# Binding a nanobody to ribosomal protein uS4

A surface rich in charged and polar groups is hard to bind, because each group that a partner buries must be compensated for the water it loses. The site considered here, on small ribosomal subunit protein uS4 of Mesomycoplasma hyopneumoniae, poses this problem. Its strands mix acidic side chains with a few hydrophobic ones, and the adjoining loops carry asparagines and lysines.

Target sequence: MSRYTGSIFRKSRRLGFSILETGKEFAKGKQRRYAPGLHGLRRSKPSDYGVHLREKQKVRFMYGLSEKQFRNTYRKATKKTGIAGTLFLQALESRLDNSVYRAGFAETRRQARQLVNHGHFLVNNKKVDIPSFQLKQGDIFELTTRKDGKIRKNQQILTSLETRTPAAWLEVDKDNFKVVFNRMPERSELNQEIKESLIVEFYSK

Starting nanobody (VHH): QLQLVESGGGLVQAGGSMRLSCAASRNIVFFAMGWHRQAPGKQRELVAKIEGRSPDYADSVKGRFTISRDNTKNTVYLQMNSLKVEDTAVYYCAARDIRTGELYWGQGTQVTVSS

A model of the two together, with the target as the first chain:
Amino acid sequence: MSRYTGSIFRKSRRLGFSILETGKEFAKGKQRRYAPGLHGLRRSKPSDYGVHLREKQKVRFMYGLSEKQFRNTYRKATKKTGIAGTLFLQALESRLDNSVYRAGFAETRRQARQLVNHGHFLVNNKKVDIPSFQLKQGDIFELTTRKDGKIRKNQQILTSLETRTPAAWLEVDKDNFKVVFNRMPERSELNQEIKESLIVEFYSK
Amino acid sequence: QLQLVESGGGLVQAGGSMRLSCAASRNIVFFAMGWHRQAPGKQRELVAKIEGRSPDYADSVKGRFTISRDNTKNTVYLQMNSLKVEDTAVYYCAARDIRTGELYWGQGTQVTVSS
Repeated sequence: MSRYTGSIFRKSRRLGFSILETGKEFAKGKQRRYAPGLHGLRRSKPSDYGVHLREKQKVRFMYGLSEKQFRNTYRKATKKTGIAGTLFLQALESRLDNSVYRAGFAETRRQARQLVNHGHFLVNNKKVDIPSFQLKQGDIFELTTRKDGKIRKNQQILTSLETRTPAAWLEVDKDNFKVVFNRMPERSELNQEIKESLIVEFYSK
Repeated sequence: QLQLVESGGGLVQAGGSMRLSCAASRNIVFFAMGWHRQAPGKQRELVAKIEGRSPDYADSVKGRFTISRDNTKNTVYLQMNSLKVEDTAVYYCAARDIRTGELYWGQGTQVTVSS
């Protein structure tokens, strides 16, 4: 079924888009992922379906979601009144695992998801180990103090918090490991290379 | 140092509605916000509090009062509906730093409910 069983670098090259949001996938000598030009400078033109599928896959791999998780998030988000594409991206950004990443507790969304899965986070003073938990404006999340706050001494987390800049819609207290999800992100604050209208069209068929 | 200034109080007829506001002098994101009231000759009592988006109410006001907050405006509100004469009191805004436990009070605003 899928031909994408390899690393994040392989997936980025096939999609022509940086899944890590750093550009590391397009290191020297790794820039080509499509068939060689049959007519010199010409490139094969993707079908309308292929264009929509490519954009859907790009965003799905960026957030590290299965197709079922991605589609479910889309369906739930777009039931609300508003611009469907914006609502969808906001729902992706409001996931606990993604918010842990955006706050700077981890260097990757995968690492952030593992921290959540291992029960290292509280939301509103209760443990939440569900990466897909939807944060809302005003929610407070933090590293647990259980086990004498051992996770709060983790050097990888401390280094990540020191070097990464938190997303503007999160209020982070690095000394107390507390974060408030203060507002929904505006579309202009999110990755401008995402063409969410193509995803909306893909799921509208 | 956090300063709190209440507004919106005054005279209202029983059954009426009134909205109190509390303006904070700085960011309230890491504060639990609340309203207390003190009727003449009585002790100050909690009316409502909100930590993050989780409100809690005194039994005497449940269903009639709604606390809300707008962190972007550093403001907390108390919407009071179906007011009763016994709601007459000075209403105080309170803030508790959820990181340190330090507590701050406003100067209060008078609410008078006439029959």

Residues are numbered sequentially along each chain, without an antibody numbering scheme. All structures here are computer models, and the effects on binding are predicted from them, not measured.

The starting design uses all three binding loops. In CDR1, Val29 and Phe30 lie against the target's Glu171 and Val180. Arg53 in CDR2 and Arg99 in CDR3 form salt bridges with target Asp139 and Asp173, respectively. Each substitution is made in the template, meaning the best design so far.

1. The R99L variant is predicted to bind the target far less avidly than the template. In CDR3, Arg99 pairs with target Asp173 and rests against Asn176, whereas the leucine variant has no reliably modelled binding position. Leucine is shorter and uncharged, so it probably leaves this polar patch without a suitable partner.

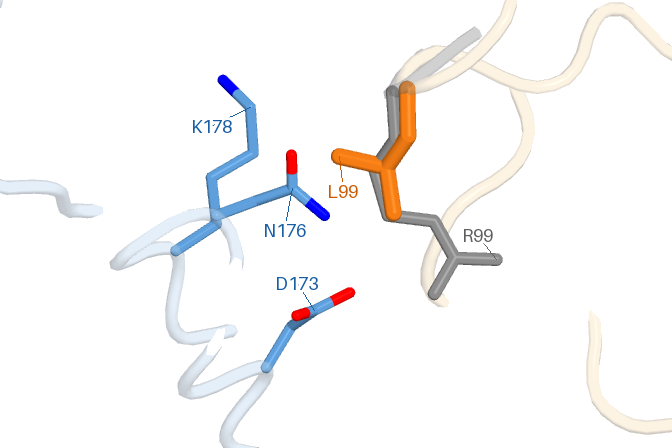
R99L overlaid on the template's pose near target Asp173, Asn176 and Lys178, with the old side chain gray, the new one orange and target residues blue. Here and below, any dashes link polar atoms that lie close in one sampled model; the text goes by what most predictions agree on, which may be fewer bonds.

2. The predicted outcome for F30Y, compared with the template, is a large loss. Phe30 in CDR1 lies across the target strand residues Glu171, Asp173, Lys178 and Val180. Tyrosine adds only a hydroxyl, yet the binder's placement becomes uncertain. That hydroxyl may lack room or a hydrogen-bond partner.

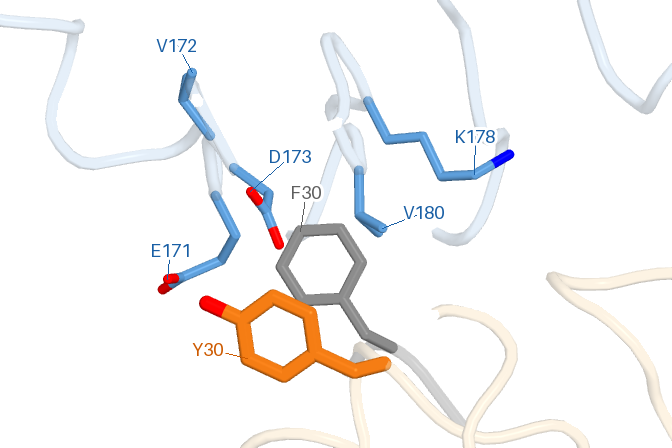
F30Y overlaid on the template's pose near target Glu171, Asp173, Lys178 and Val180.

3. Assessed against the template, F30S is predicted to bind much worse. No dependable complex emerges once the CDR1 ring is gone. Serine is presumably too small and polar to cover the target's Val180 and the hydrocarbon stem of its Lys178.

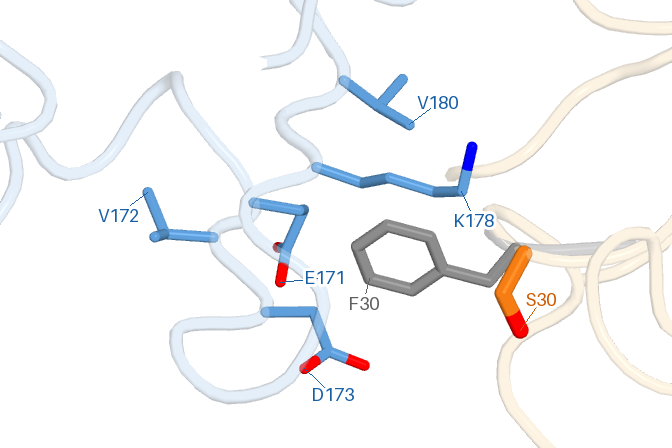
F30S overlaid on the template's pose near target Glu171, Asp173, Lys178 and Val180.

4. Once E51I is introduced, the modelled interaction weakens sharply. Glu51 in CDR2 only grazes target Asn125 and Ile140, and the isoleucine variant cannot be placed with confidence. Such slight contacts do not explain the loss, but hydrophobicity alone seems insufficient here. The starting design remains the template.

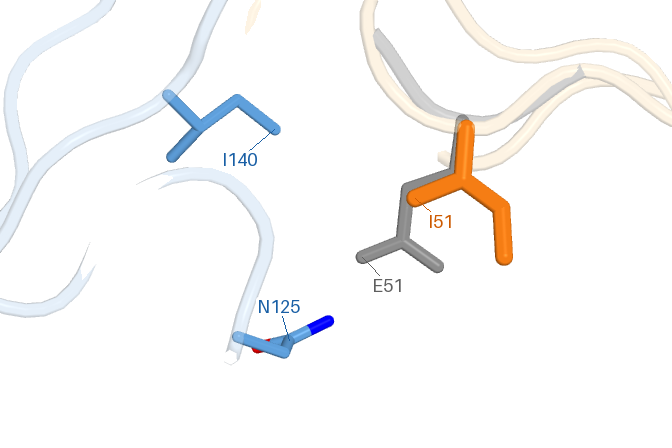
E51I overlaid on the template's pose near target Asn125 and Ile140.

5. Introducing E51Y is expected to raise binding greatly. Where glutamate hardly engages, Tyr51 packs against target Asn124, Asn125 and Ile140 and hydrogen-bonds to Glu142. The gain plausibly comes from a broad ring with a hydrogen-bond donor replacing a negative charge near an acidic strand. Elsewhere in the binder, Ser54 gains contact with target Asn124, Val29 loses its packing against target Glu171, and framework Asn71 loses its hydrogen bond to target Asn182. This design becomes the template.

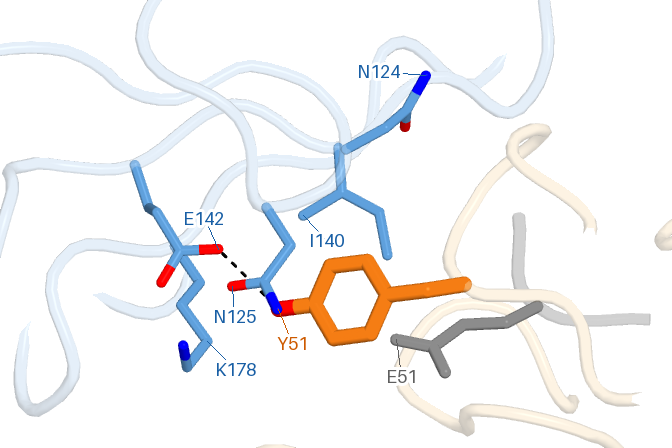
E51Y with target Asn124, Asn125, Ile140 and Glu142.

6. The S54D variant is expected to bind much less tightly than the new template. Ser54 in CDR2 sits against target Asn124, but with aspartate there is no trustworthy arrangement to inspect. A carboxylate may be too costly to strip of water in a space occupied by a small, neutral side chain.

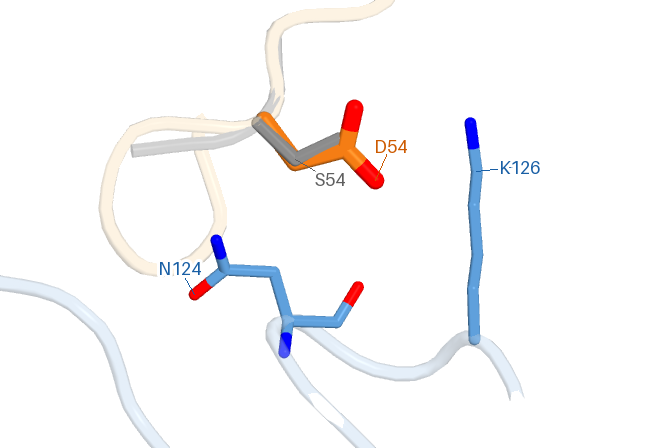
S54D overlaid on the template's pose near target Asn124 and Lys126.

7. For R53W, the computed outcome relative to the template is a heavy loss. Arg53 in CDR2 runs along target Lys136, Gly138 and Asp139, forming a salt bridge to the aspartate despite the lysine's nearby positive charge. Tryptophan leaves the binding geometry unresolved, perhaps because its rigid bulk cannot follow this polar surface.

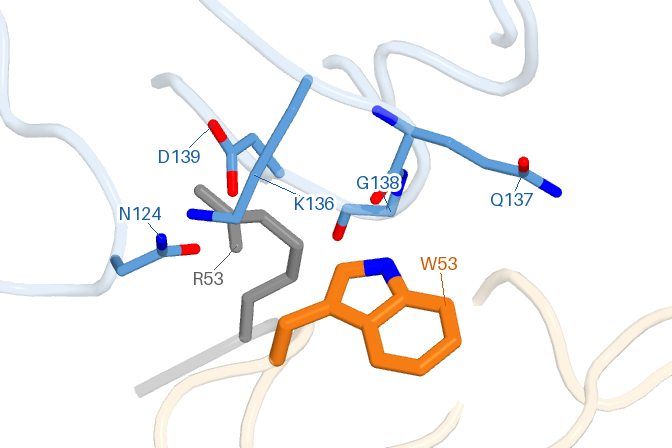
R53W with target Lys136, Gln137, Gly138 and Asp139.

8. Set against the template, F30W is predicted to bind better. Trp30 keeps phenylalanine's contacts with target Glu171, Asp173, Lys178 and Val180 and also reaches Val172. The binder's Val29 and Arg99 lose their packing against target Val180 and Asn176, respectively, but wider coverage of the strands appears to outweigh this. The template now carries both Tyr51 and Trp30.

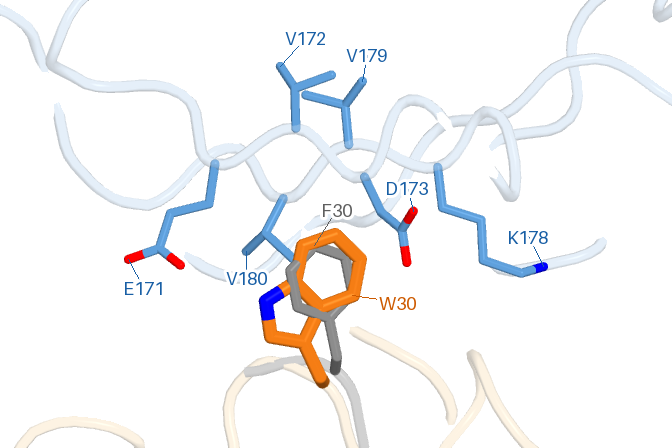
F30W with target Glu171, Val172, Asp173, Lys178 and Val180.

9. With G52F in place, the predicted interaction weakens severely. Gly52 in CDR2 brushes target Asn124, Gly138 and Ile140, and the phenylalanine variant has no convincing fit. There may be no room for a ring, or the loop may need a backbone shape that glycine adopts more easily.

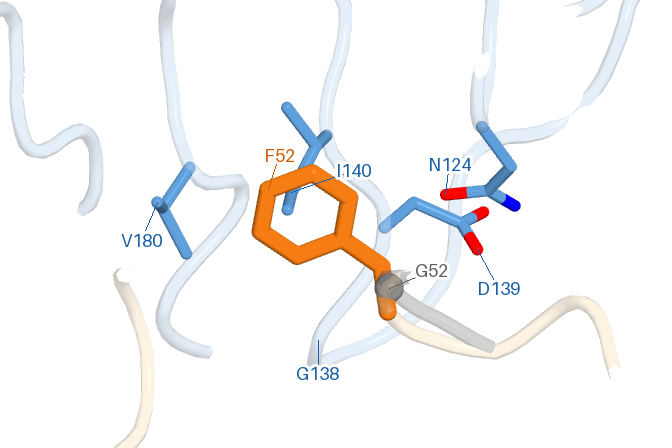
G52F overlaid on the template's pose near target Asn124, Gly138 and Ile140.

10. Introducing Y51A is expected to lower binding drastically. Alanine has neither the ring that meets target Asn124, Asn125 and Ile140 nor the hydroxyl that bonds to Glu142, and the modelled complex becomes unreliable. This suggests that tyrosine contributes through its own contacts, beyond simply removing the original glutamate's charge.

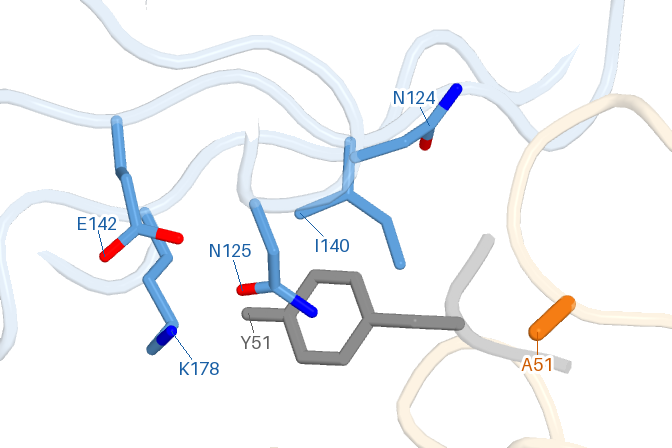
Y51A with target Asn124, Asn125, Ile140 and Glu142.

11. The I98Y variant is predicted to bind less avidly than the template. Ile98 in CDR3 touches both Ile140 and Lys178 of the target, while tyrosine keeps only Ile140. Binder Val29 regains contact with target Val180, apparently without making up the difference. A compact, branched side chain seems to fit this spot better.

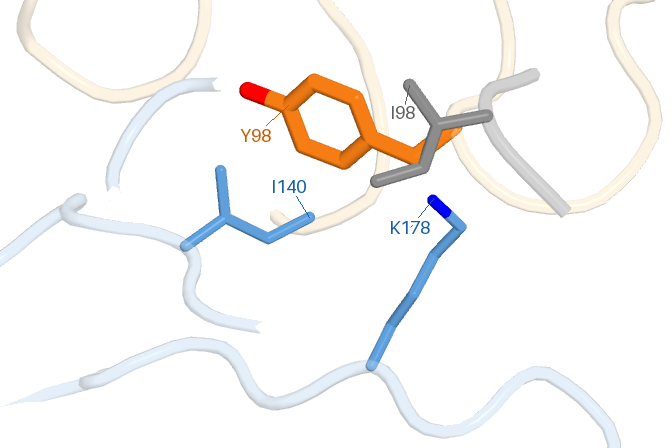
I98Y with target Ile140 and Lys178.

12. The predicted outcome for V29A, compared with the template, is a wash. By now Val29 in CDR1 merely skims target Ile140, Glu171, Val180 and Asn182, and alanine skims all of these except Glu171. The valine probably has little packing to lose. The template stays as it is.

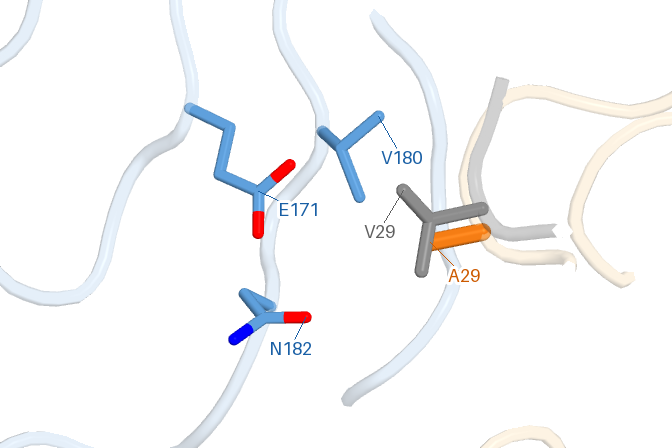
V29A with target Glu171, Val180 and Asn182.

13. Weighed against the template, F31Y is judged about equivalent in predicted binding. Neither ring at this CDR1 position makes lasting contact with the target. That may be why an added hydroxyl is tolerated here but not at neighboring position 30. The template keeps Phe31.

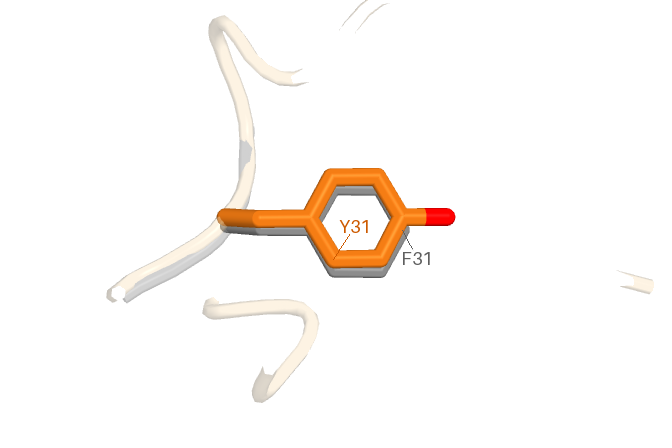
F31Y, with no target residue close enough to be drawn.

14. Once R53Q is introduced, the modelled interaction persists at about the same strength. Glutamine gives up the salt bridge to target Asp139, but still lies against Lys136 and Gly138 and hydrogen-bonds to the backbone of Gln137. Binder Val29 also regains target Val180. These contacts, with relief of the repulsion from target Lys136, may offset the lost ion pair. Arg53 is retained.

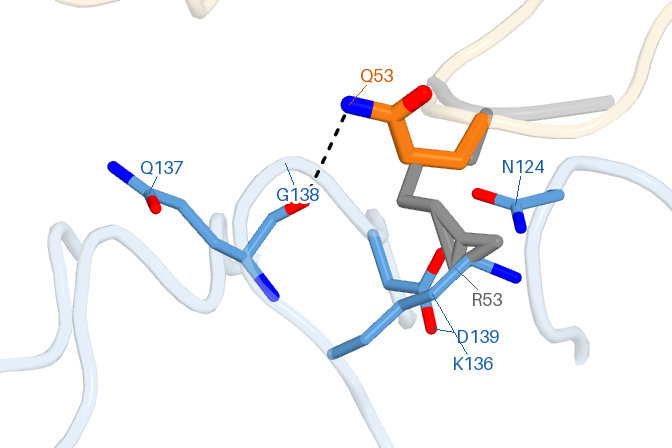
R53Q with target Lys136, Gln137, Gly138 and Asp139.

15. Introducing R99S is expected to lower binding steeply. In the current template, Arg99 rests against target Asp173 without the earlier salt bridge. Serine hydrogen-bonds to target Asp173 and Asn176, and binder Val29 recovers its contact with target Val180, so the contacts do not account for the loss. As with R99L, arginine's reach or positive charge may be what is missed.

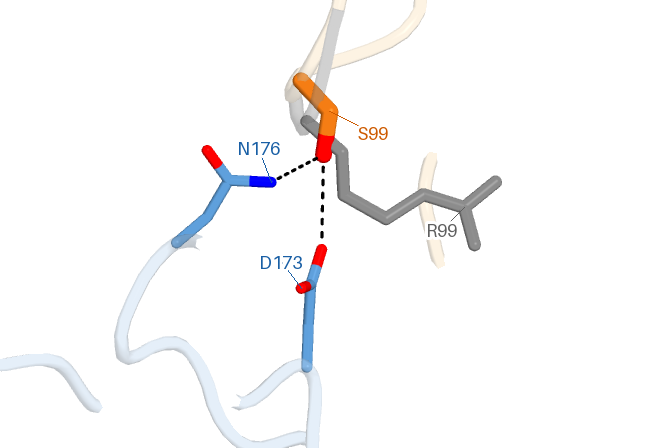
R99S with target Asp173 and Asn176.

16. The W30M variant is predicted to bind far more weakly than the template. Trp30 spans target Glu171, Val172, Asp173, Lys178 and Val180, whereas methionine holds only Val180. Binder Val29 picks up target Glu171 and Val180, but a thin, flexible chain seems a poor replacement for a broad aromatic face.

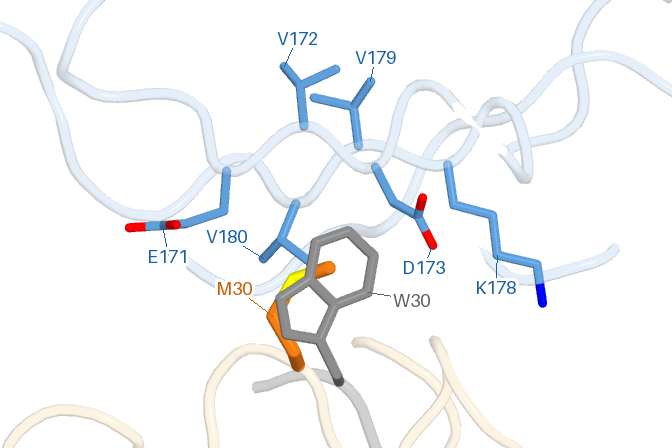
W30M with target Glu171, Val172, Asp173, Lys178 and Val180.

The best design overall is design 8, which combines E51Y and F30W. Its interface is modelled with confidence, and it is predicted to bind far better than the starting nanobody.

Final sequence: QLQLVESGGGLVQAGGSMRLSCAASRNIVWFAMGWHRQAPGKQRELVAKIYGRSPDYADSVKGRFTISRDNTKNTVYLQMNSLKVEDTAVYYCAARDIRTGELYWGQGTQVTVSS

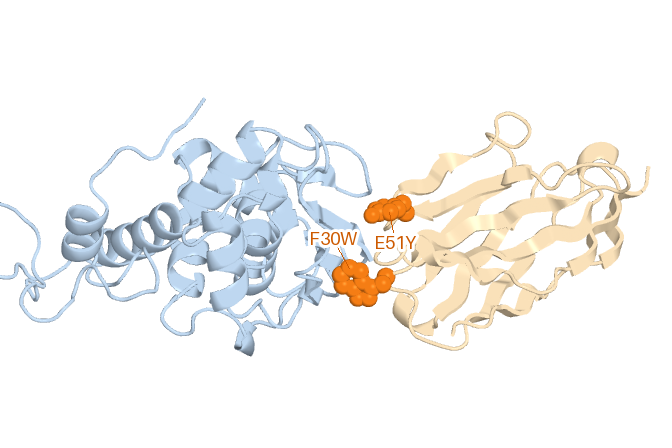
The whole final complex, with the target pale blue, the binder pale orange and the substituted side chains, Trp30 and Tyr51, as orange spheres.

The predictions favor a binder that lays aromatic rings over this target's exposed strands. Binder position 30 does best with tryptophan, covering the patch around target Lys178 and Val180, with phenylalanine next. Binder position 51 does best with tyrosine, which combines packing against target Ile140 with a hydrogen bond to Glu142.

Around these anchors, the models favor the binder's branched Ile98, its long, cationic Arg99, and its small Gly52 and Ser54. Position 53 accepts a flexible polar side chain, either arginine or glutamine, while positions 29 and 31 tolerate the modest changes tried.

The predictions argue against tyrosine, serine or methionine at 30, isoleucine or alanine at 51, bulky rings at 52, 53 or 98, aspartate at 54, and shorter, neutral side chains at 99. On this surface, a larger side chain appears to help only where its shape and polar groups both suit their neighbors.